# Tuning a nanobody against epoxyqueuosine reductase

The target is epoxyqueuosine reductase from Clostridia, possibly a single domain of it: MASNAEILKEKIIEWGASKVAFANAGDYLPAYFKNLKYAVSIAVRLSDAIIDEIKDAPTHTYFHHYKAVNALIDNITLRASLLIQDWGYLAAAIPASQTVKTSEDLYTGIFQHKTAANLSGLGWIGKSGLLITPEYGPRVRLGTILTDMELPGTEDIHNTDCKGCNICKIACPAMAITGKNWYKGVQRSEIIDAEACSKYMNTNFKHIGRGSVCGICMNVCPHGKNINKRKMERV

The starting binder is a nanobody, numbered sequentially along its chain: QVQLVESGGGLVQAGGSLRLSCAASGITLSSFYTAWYRQDPGKQRALVARISEGGSTNYDDSVKGRFTISRDNAKNTVHLQMNSLKPEDTAVYYCNAVYPSDRTDYWGQGTQVTVSS

Here is the predicted structure of the unmutated complex.
């Protein structure tokens, strides 16, 4: 007999997600969400053909793809939240495009899509500051639903698996990436200079999505280049 | 066999200039990200300047306006023109080439730059 959690995972994958995992987020939620202590974390794979176009700058194609995948995520998380509600629970779909400022610590500030993804074991935080999945590397967009429906959540926090790789550091045109490995409790400024990254995009990529996208560190990450081999197995 | 060989280091007085060169063999630098790092005694290597395979250049704030990275594809070399040198620029300078997306990277042996006051 399939549980609500199993049915939810199957539906989310059917609706277009590439990965789904669950977490008990209660210890990490801000007070205004404390009653929705379980997280559903989803990842939607980006197009390799589009990410491979990114060289020294983002592309208009990448900006449109980014928006389209965010819209798909919003559709999936809405459908999932409505299904959870039909089962008699509360659910809040978090907008794919969060507008709040990121915090210095992934777990003590605003609960972000990356927080849910890392806590649920979808992936680790790379030297680039991106969420790195084993299957797709950083070539994903993330979505989150918070709910009071009990999920078989895990505390499956992975320290970074970047080890000695520094390709994102050398590739970053903002020179924003320090090359330090992420671990739980590290300050974001020890990993990436987010202000330098943002300023560079706003200054040099203004003509593409008003400087809201880059993708160079995503393009160069080797974890994203192995994905086609793993995907062949699901056919 | 891949080699990166730095040259052009040495002793120079403050305010002076040096031009570092990195000659590559066994690889074509235009397919790589190429960079200059420097290492102060007792510290980790710090990225100073880099040039992408497409020729885009970027610099650490401490050297902007004073240092220029360039690549000569015909000679398969990358250069660091270092002007207005300061004592704090004293370090071992390393050439680094990184192939996008497969974690293959290469390092030179380093060249000492010493800036006296």
């Amino acid at each position: 007999m399939a549980s609500n959690a199993e049915i939810l995972k199957e539906k989310i994958i059917e609706w277009g997600a590439s990965k789904v995992a669950f977490a008990n987020a209660g210890d990490y939620l801000p007070a205004y969400f404390k009653n929705l202590k379980y997280a559903v974390s989803i990842a939607v794979r980006l197009s390799d053909a589009i990410i491979d176009e990114i060289k020294d700058a983002p592309t208009h194609t990448y900006f449109h793809h980014y928006k389209a995948v965010n819209a798909l995520i919003d559709n999936i998380t809405l459908r999932a939240s409505l299904l959870i509600q039909d089962w008699g629970y509360l659910a809040a779909a978090i907008p794919a495009s969060q507008t709040v400022k990121t915090s210095e610590d992934l777990y003590t500030g605003i609960f972000q899509h990356k927080t849910a993804a890392n806590l649920s074991g979808l992936g680790w935080i790379g030297k680039s500051g991106l969420l790195i999945t084993p299957e797709y590397g950083p070539r994903v967009r993330l979505g989150t639903i918070l709910t009071d429906m009990e999920l078989p959540g895990t505390e499956d926090i992975h320290n970074t698996d970047c080890k000695g790789c520094n390709i994102c550091k050398i590739a970053c045109p903002a020179m924003a990436i320090t090359g330090k490995n992420w671990y739980k409790g590290v300050q974001r400024s020890e990993i990436i200079d987010a202000e330098a990254c943002s300023k560079y995009m706003n200054t040099n990529f203004k003509h593409i999505g008003r400087g809201s996208v880059c993708g160079i560190c995503m393009n160069v990450c080797p974890h994203g280049k192995n994905i086609n081999k793993r995907k062949m197995e699901r056919v | 066999q891949v080699q990166l060989v730095e040259s052009g280091g040495g002793l120079v007085q403050a305010g002076g200039s040096l031009r570092l060169s990195c000659a590559a063999s066994g690889i074509t630098l235009s397919s790589f990200y190429t960079a200059w790092y420097r290492q102060d005694p007792g510290k980790q290597r710090a990225l100073v300047a880099r040039i992408s395979e497409g020729g885009s250049t970027n610099y650490d704030d401490s050297v902007k306006g004073r240092f220029t990275i360039s690549r000569d594809n015909a000679k398969n070399t990358v250069h660091l023109q270092m002007n207005s040198l300061k004592p704090e620029d004293t370090a071992v300078y390393y050439c680094n080439a990184v192939y996008p997306s497969d974690r293959t990277d290469y390092w030179g042996q380093g060249t000492q730059v010493t800036v006296s006051s």

The site combines helical target residues, including Ile167, Ile170, Ala171, Val220 and Pro222, with loop residues such as Asp56, Pro173, Met175 and Lys225. Every structure and binding effect here is computed, not measured. Each round tests a change on the parent, the best design so far.

## Round 1: S101R

Problem: The binder's Ser101, in CDR3, grazes the target's Ile167, Pro222 and Lys225. If we swap in arginine, does the binder hold on any differently?

Solution: Yes, its predicted hold is far weaker, and the parent stays. No reliable pose emerges, perhaps because a positive charge is unwelcome beside Lys225.

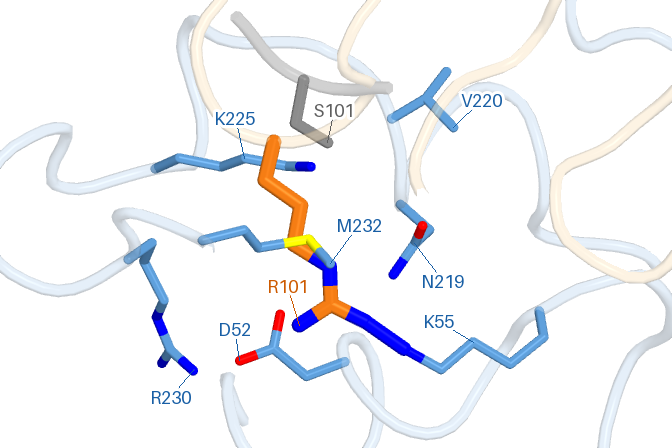
S101R near target Val220, Lys225 and Arg230, with the old side chain gray, the new one orange and target residues blue. Each close-up shows one of several predicted models, with close polar atoms joined by dashes; the text goes by what most predictions agree on, which may be fewer bonds.

## Round 2: P100W

Problem: The binder's Pro100, in CDR3, lightly touches target Ile167. Suppose tryptophan were introduced. What would happen to binding?

Solution: It would probably weaken sharply, so proline stays. The model cannot place this binder confidently; the large indole ring may not fit.

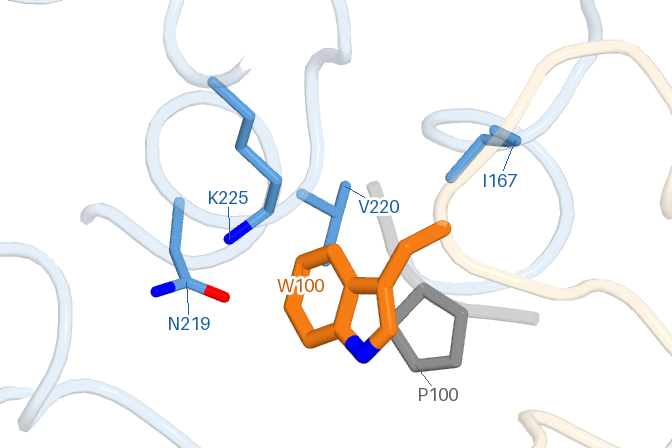
P100W with target Ile167, Asn219, Val220 and Lys225.

## Round 3: S56D

Problem: The binder's Ser56, in CDR2, rests against the target's Asp56. If the parent acquires aspartate here, which way would binding move?

Solution: Far downward, most likely, and the change is dropped. The pose becomes uncertain, plausibly because neighboring carboxylates repel.

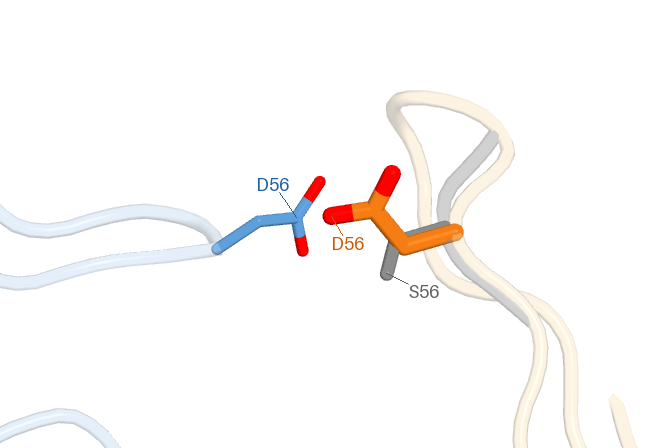
S56D beside target Asp56.

## Round 4: Y33F

Problem: The binder's Tyr33, in CDR1, packs against target Ile170, Ala171 and Val220. In which direction does phenylalanine push binding?

Solution: Steeply downward in the prediction, so tyrosine stays. No dependable pose is found. Only a hydroxyl is removed, and it had no evident hydrogen bond to the target, so the contacts don't explain the loss.

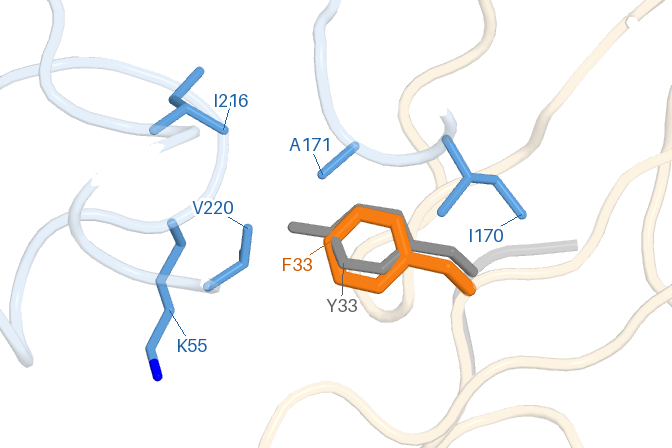
Y33F with target Ile170, Ala171, Ile216 and Val220.

## Round 5: S56Y

Problem: Back at the binder's Ser56, which lies against target Asp56, does tyrosine leave the target bound more firmly?

Solution: No, predicted binding is much weaker, and the parent stands. The model settles on no clear arrangement. An aromatic ring may be too bulky here.

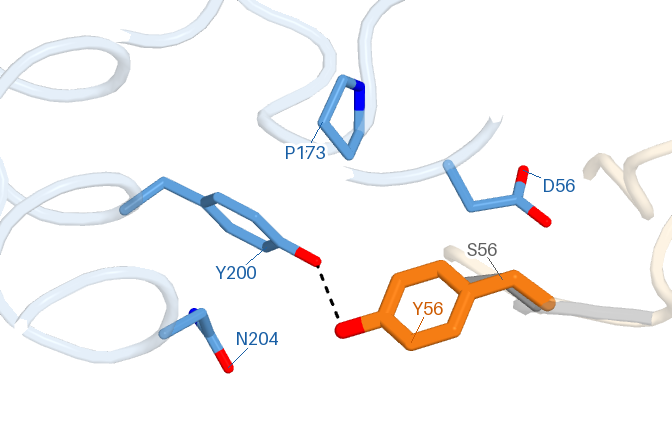
S56Y with target Asp56, Pro173, Tyr200 and Asn204.

## Round 6: S52I

Problem: The binder's Ser52, in CDR2, hydrogen-bonds to target Asp56. Should we worry about isoleucine here, or welcome it?

Solution: Worry: binding is predicted to worsen greatly, so serine stays. The pose is unresolved. Isoleucine cannot make that bond, and its extra bulk may also crowd the spot.

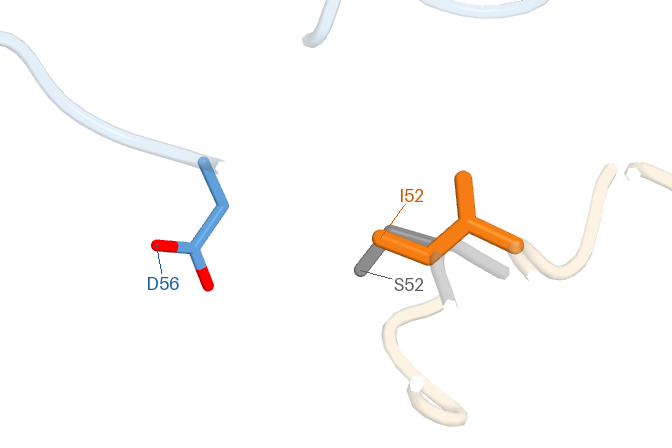
S52I beside target Asp56.

## Round 7: N58G

Problem: The binder's Asn58, in CDR2, hydrogen-bonds to the backbone of target Pro173 and packs against Pro173 and Met175. If we swap in glycine, does the hold change?

Solution: Yes, the predicted hold improves, and N58G joins the parent. Gly58 only brushes Pro173 and Met175, and the binder's Arg103 stops packing against target His223. Lost contacts don't explain a gain, though removing the side chain might let the surfaces settle together more comfortably.

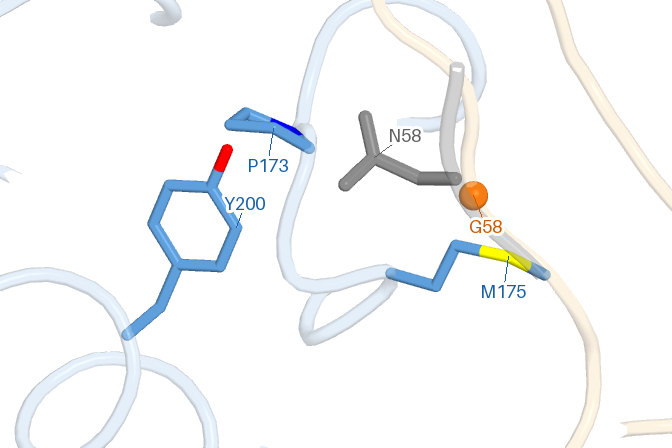
N58G with target Pro173, Met175 and Tyr200.

## Round 8: S101M

Problem: In this parent, the binder's Ser101 just reaches target Lys225. Suppose methionine took its place. What would happen?

Solution: Probably little change in binding, so serine stays. Met101 skims target Lys225, Ile227 and Met232 without packing firmly. Tolerance of a long, neutral side chain suggests that arginine's trouble was charge more than length.

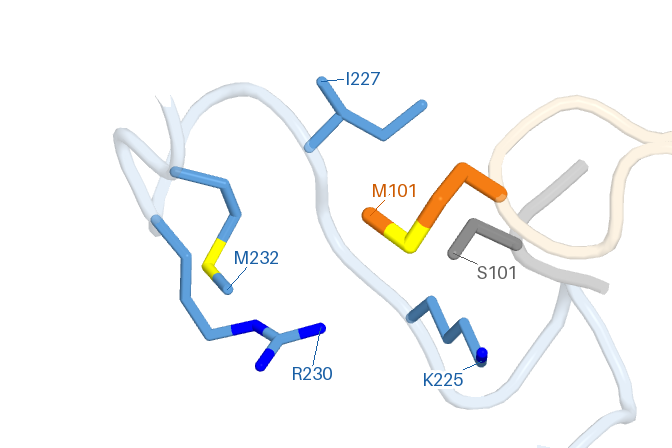
S101M with target Lys225, Ile227, Arg230 and Met232.

## Round 9: Y99L

Problem: The binder's Tyr99, in CDR3, makes glancing contact with target Ile167. If the parent acquires leucine, which way would binding move?

Solution: Probably nowhere, and the change is left behind. Leu99 touches Ile167 just as faintly, suggesting that the ring adds little to the interface.

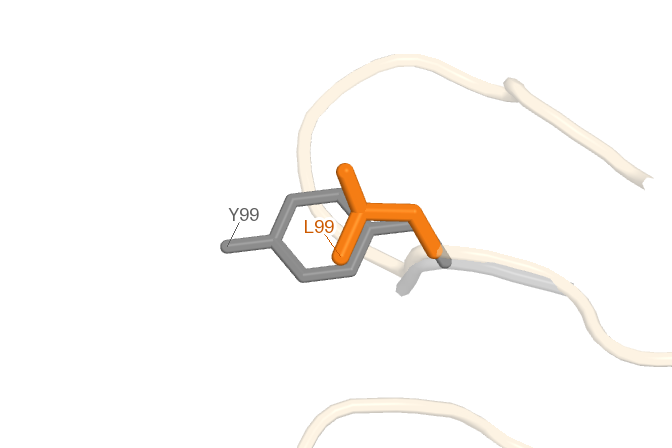
Y99L, with no target residue close enough to be drawn.

## Round 10: Y33I

Problem: The binder's Tyr33 covers target Ile170, Ala171 and Val220. In which direction does isoleucine push binding?

Solution: Downward, the model says, so tyrosine remains. Ile33 keeps Ile170 and Ala171 but loses Val220, while the binder's Arg50 trades packing on target Met175 for Ile170. Shorter reach may contribute, but full-ringed phenylalanine also lost ground, so the position seems to prefer tyrosine specifically.

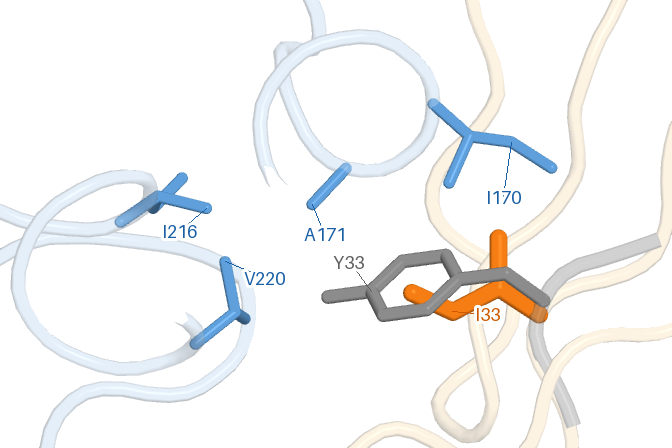
Y33I with target Ile170, Ala171, Ile216 and Val220.

## Round 11: S52D

Problem: The binder's Ser52 donates a hydrogen bond to target Asp56. Does aspartate leave the target bound more firmly?

Solution: No, far less firmly by prediction, and the parent is unchanged. No trustworthy pose appears. Replacing a small donor with a negative charge probably turns attraction into repulsion.

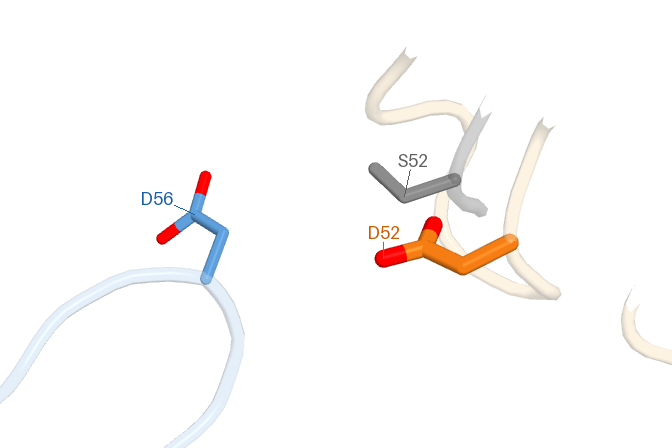
S52D beside target Asp56.

## Round 12: S52T

Problem: Threonine offers a hydroxyl like the one binder Ser52 presents to target Asp56, plus a methyl group. Is that cause for concern or for hope?

Solution: Concern: predicted binding falls sharply, and serine stays. Again the binder has no convincing placement. Taken with isoleucine and aspartate, this suggests a need for both a hydroxyl and very small size.

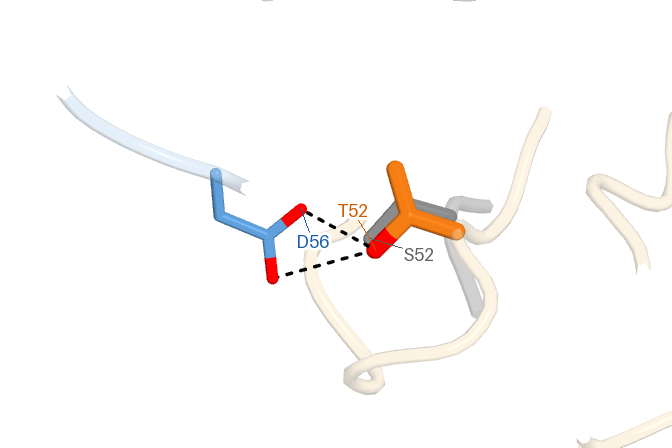
S52T beside target Asp56.

## Round 13: S101E

Problem: The binder's Ser101 sits at the fringe of target Lys225. If we swap in glutamate, does the binder hold on differently?

Solution: Yes, it is predicted to hold better, and S101E joins N58G in the parent. Glu101 still only grazes Lys225, with no evident salt bridge. Longer-range attraction would fit the series: positive is harmful, neutral is indifferent and negative helps.

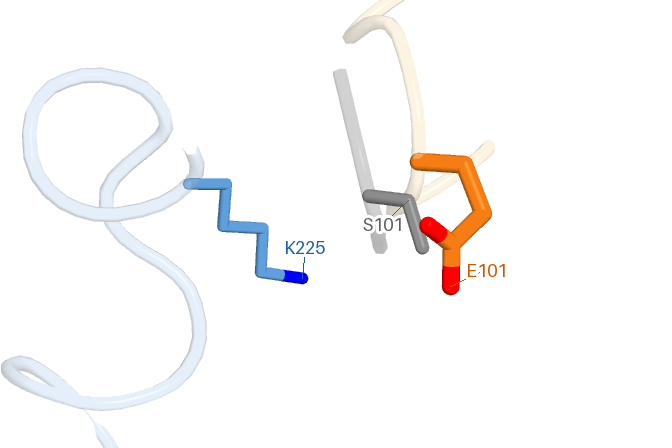
S101E beside target Lys225.

## Round 14: G54H

Problem: The binder's Gly54, in CDR2, lightly contacts target Asp56. Suppose histidine were introduced. What would binding do?

Solution: It would probably weaken, so glycine stays. His54 packs against target Lys55 and Asp56, and the binder's Arg50 gains packing on target Ala171. The added contacts don't explain the decline; the loop may need glycine's backbone freedom.

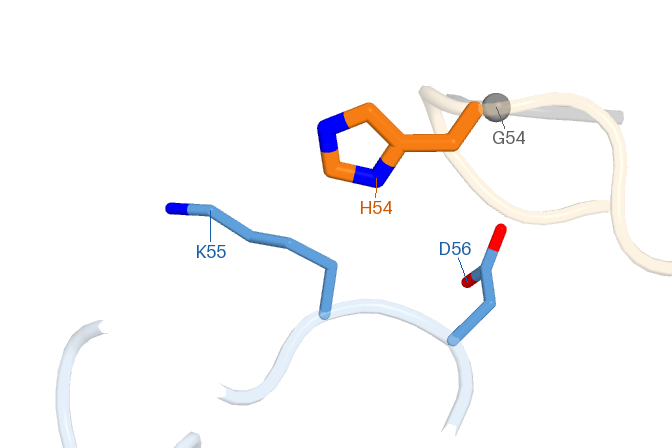
G54H with target Lys55 and Asp56.

## Round 15: S56V

Problem: The binder's Ser56 still leans on target Asp56. If the parent acquires valine, which way would binding move?

Solution: Upward, most likely, and S56V is carried forward. Val56 packs against the same aspartate. A compact, uncharged side chain may fill the space better, without aspartate's charge or tyrosine's bulk, though those were tested in an earlier parent.

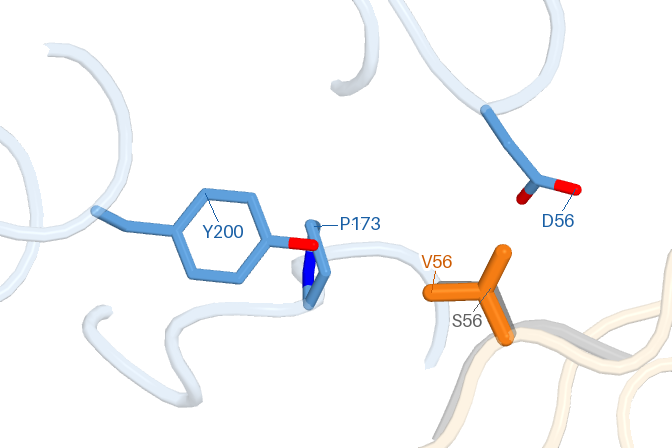
S56V with target Asp56, Pro173 and Tyr200.

## Round 16: P100V

Problem: The binder's Pro100 now skims target Ile167, Val220 and Lys225. In which direction does valine push binding?

Solution: Nowhere much in the prediction, so proline is retained. Val100 packs against Ile167 and Val220, but the closer contact brings no clear benefit. The position seems to accept modest side chains, though not tryptophan's bulk.

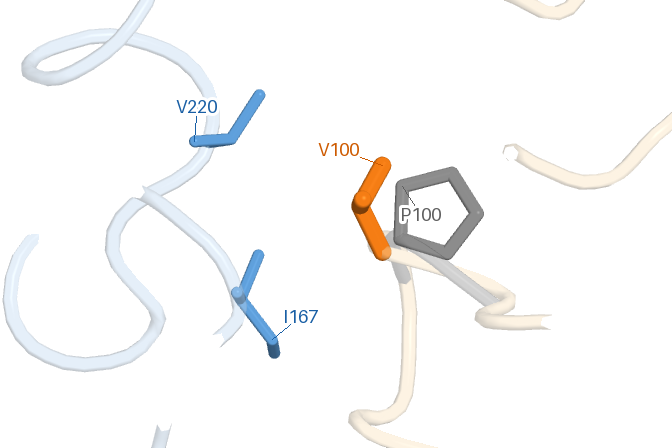
P100V with target Ile167 and Val220.

## Round 17: D105E

Problem: The binder's Asp105, in CDR3, has no lasting contact with the target. Does glutamate leave the target bound more firmly?

Solution: No, about as firmly in the model, and aspartate stays. Glu105 makes no stable contact either, so a slightly longer acid probably goes unnoticed.

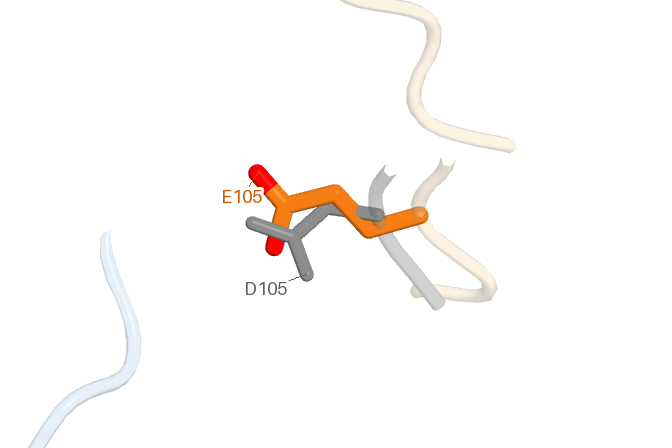
D105E, with no target residue near enough to be drawn.

## The resulting design

The best design carries S56V, N58G and S101E: QVQLVESGGGLVQAGGSLRLSCAASGITLSSFYTAWYRQDPGKQRALVARISEGGVTGYDDSVKGRFTISRDNAKNTVHLQMNSLKPEDTAVYYCNAVYPEDRTDYWGQGTQVTVSS

Its predicted binding is far better than the starting nanobody's, and its interface is modelled with confidence.

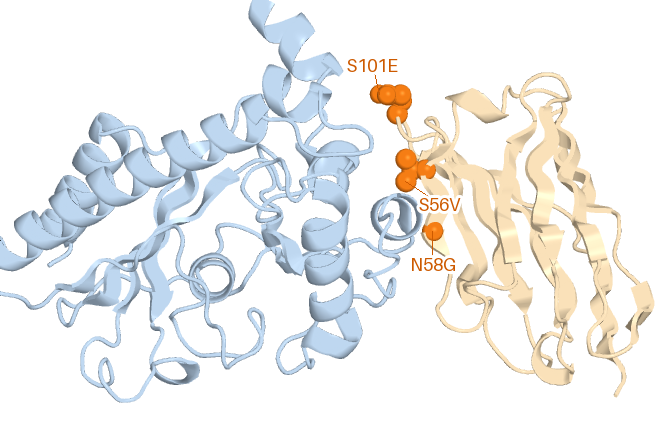
The whole final complex, with the target pale blue, the binder pale orange and side chains that differ from the start as orange spheres.

## What this target wants

The predictions favor nonpolar cover over the target's helical patch. The binder's Tyr33 lies across Ile170, Ala171 and Val220, and neither phenylalanine nor isoleucine replaces it. Binder Ala35 and Val98 add packing on Ile170, with Val98 also reaching Ile167.

Around that patch, binder Arg50 hydrogen-bonds to the backbone of Ile170 and Ala171 and packs against Pro173 and Met175. Framework Leu47 meets target Lys169 and Met175, and binder Arg103 lies against Cys165, Ile167 and Pro222. These supporting residues, like Ala35 and Val98, were never varied, so their importance is inferred from contacts.

In CDR2, the predictions favor small residues: serine at 52 to hydrogen-bond with target Asp56, compact valine at 56, and glycine at 54 and 58. In CDR3, they favor glutamate at 101 near target Lys225, while the swaps tried at 99 and 105 matter little.

They argue against acids facing target Asp56, arginine at binder position 101, large rings at 56 or 100, and even an extra methyl at 52. Here, more contact does not reliably mean better predicted binding.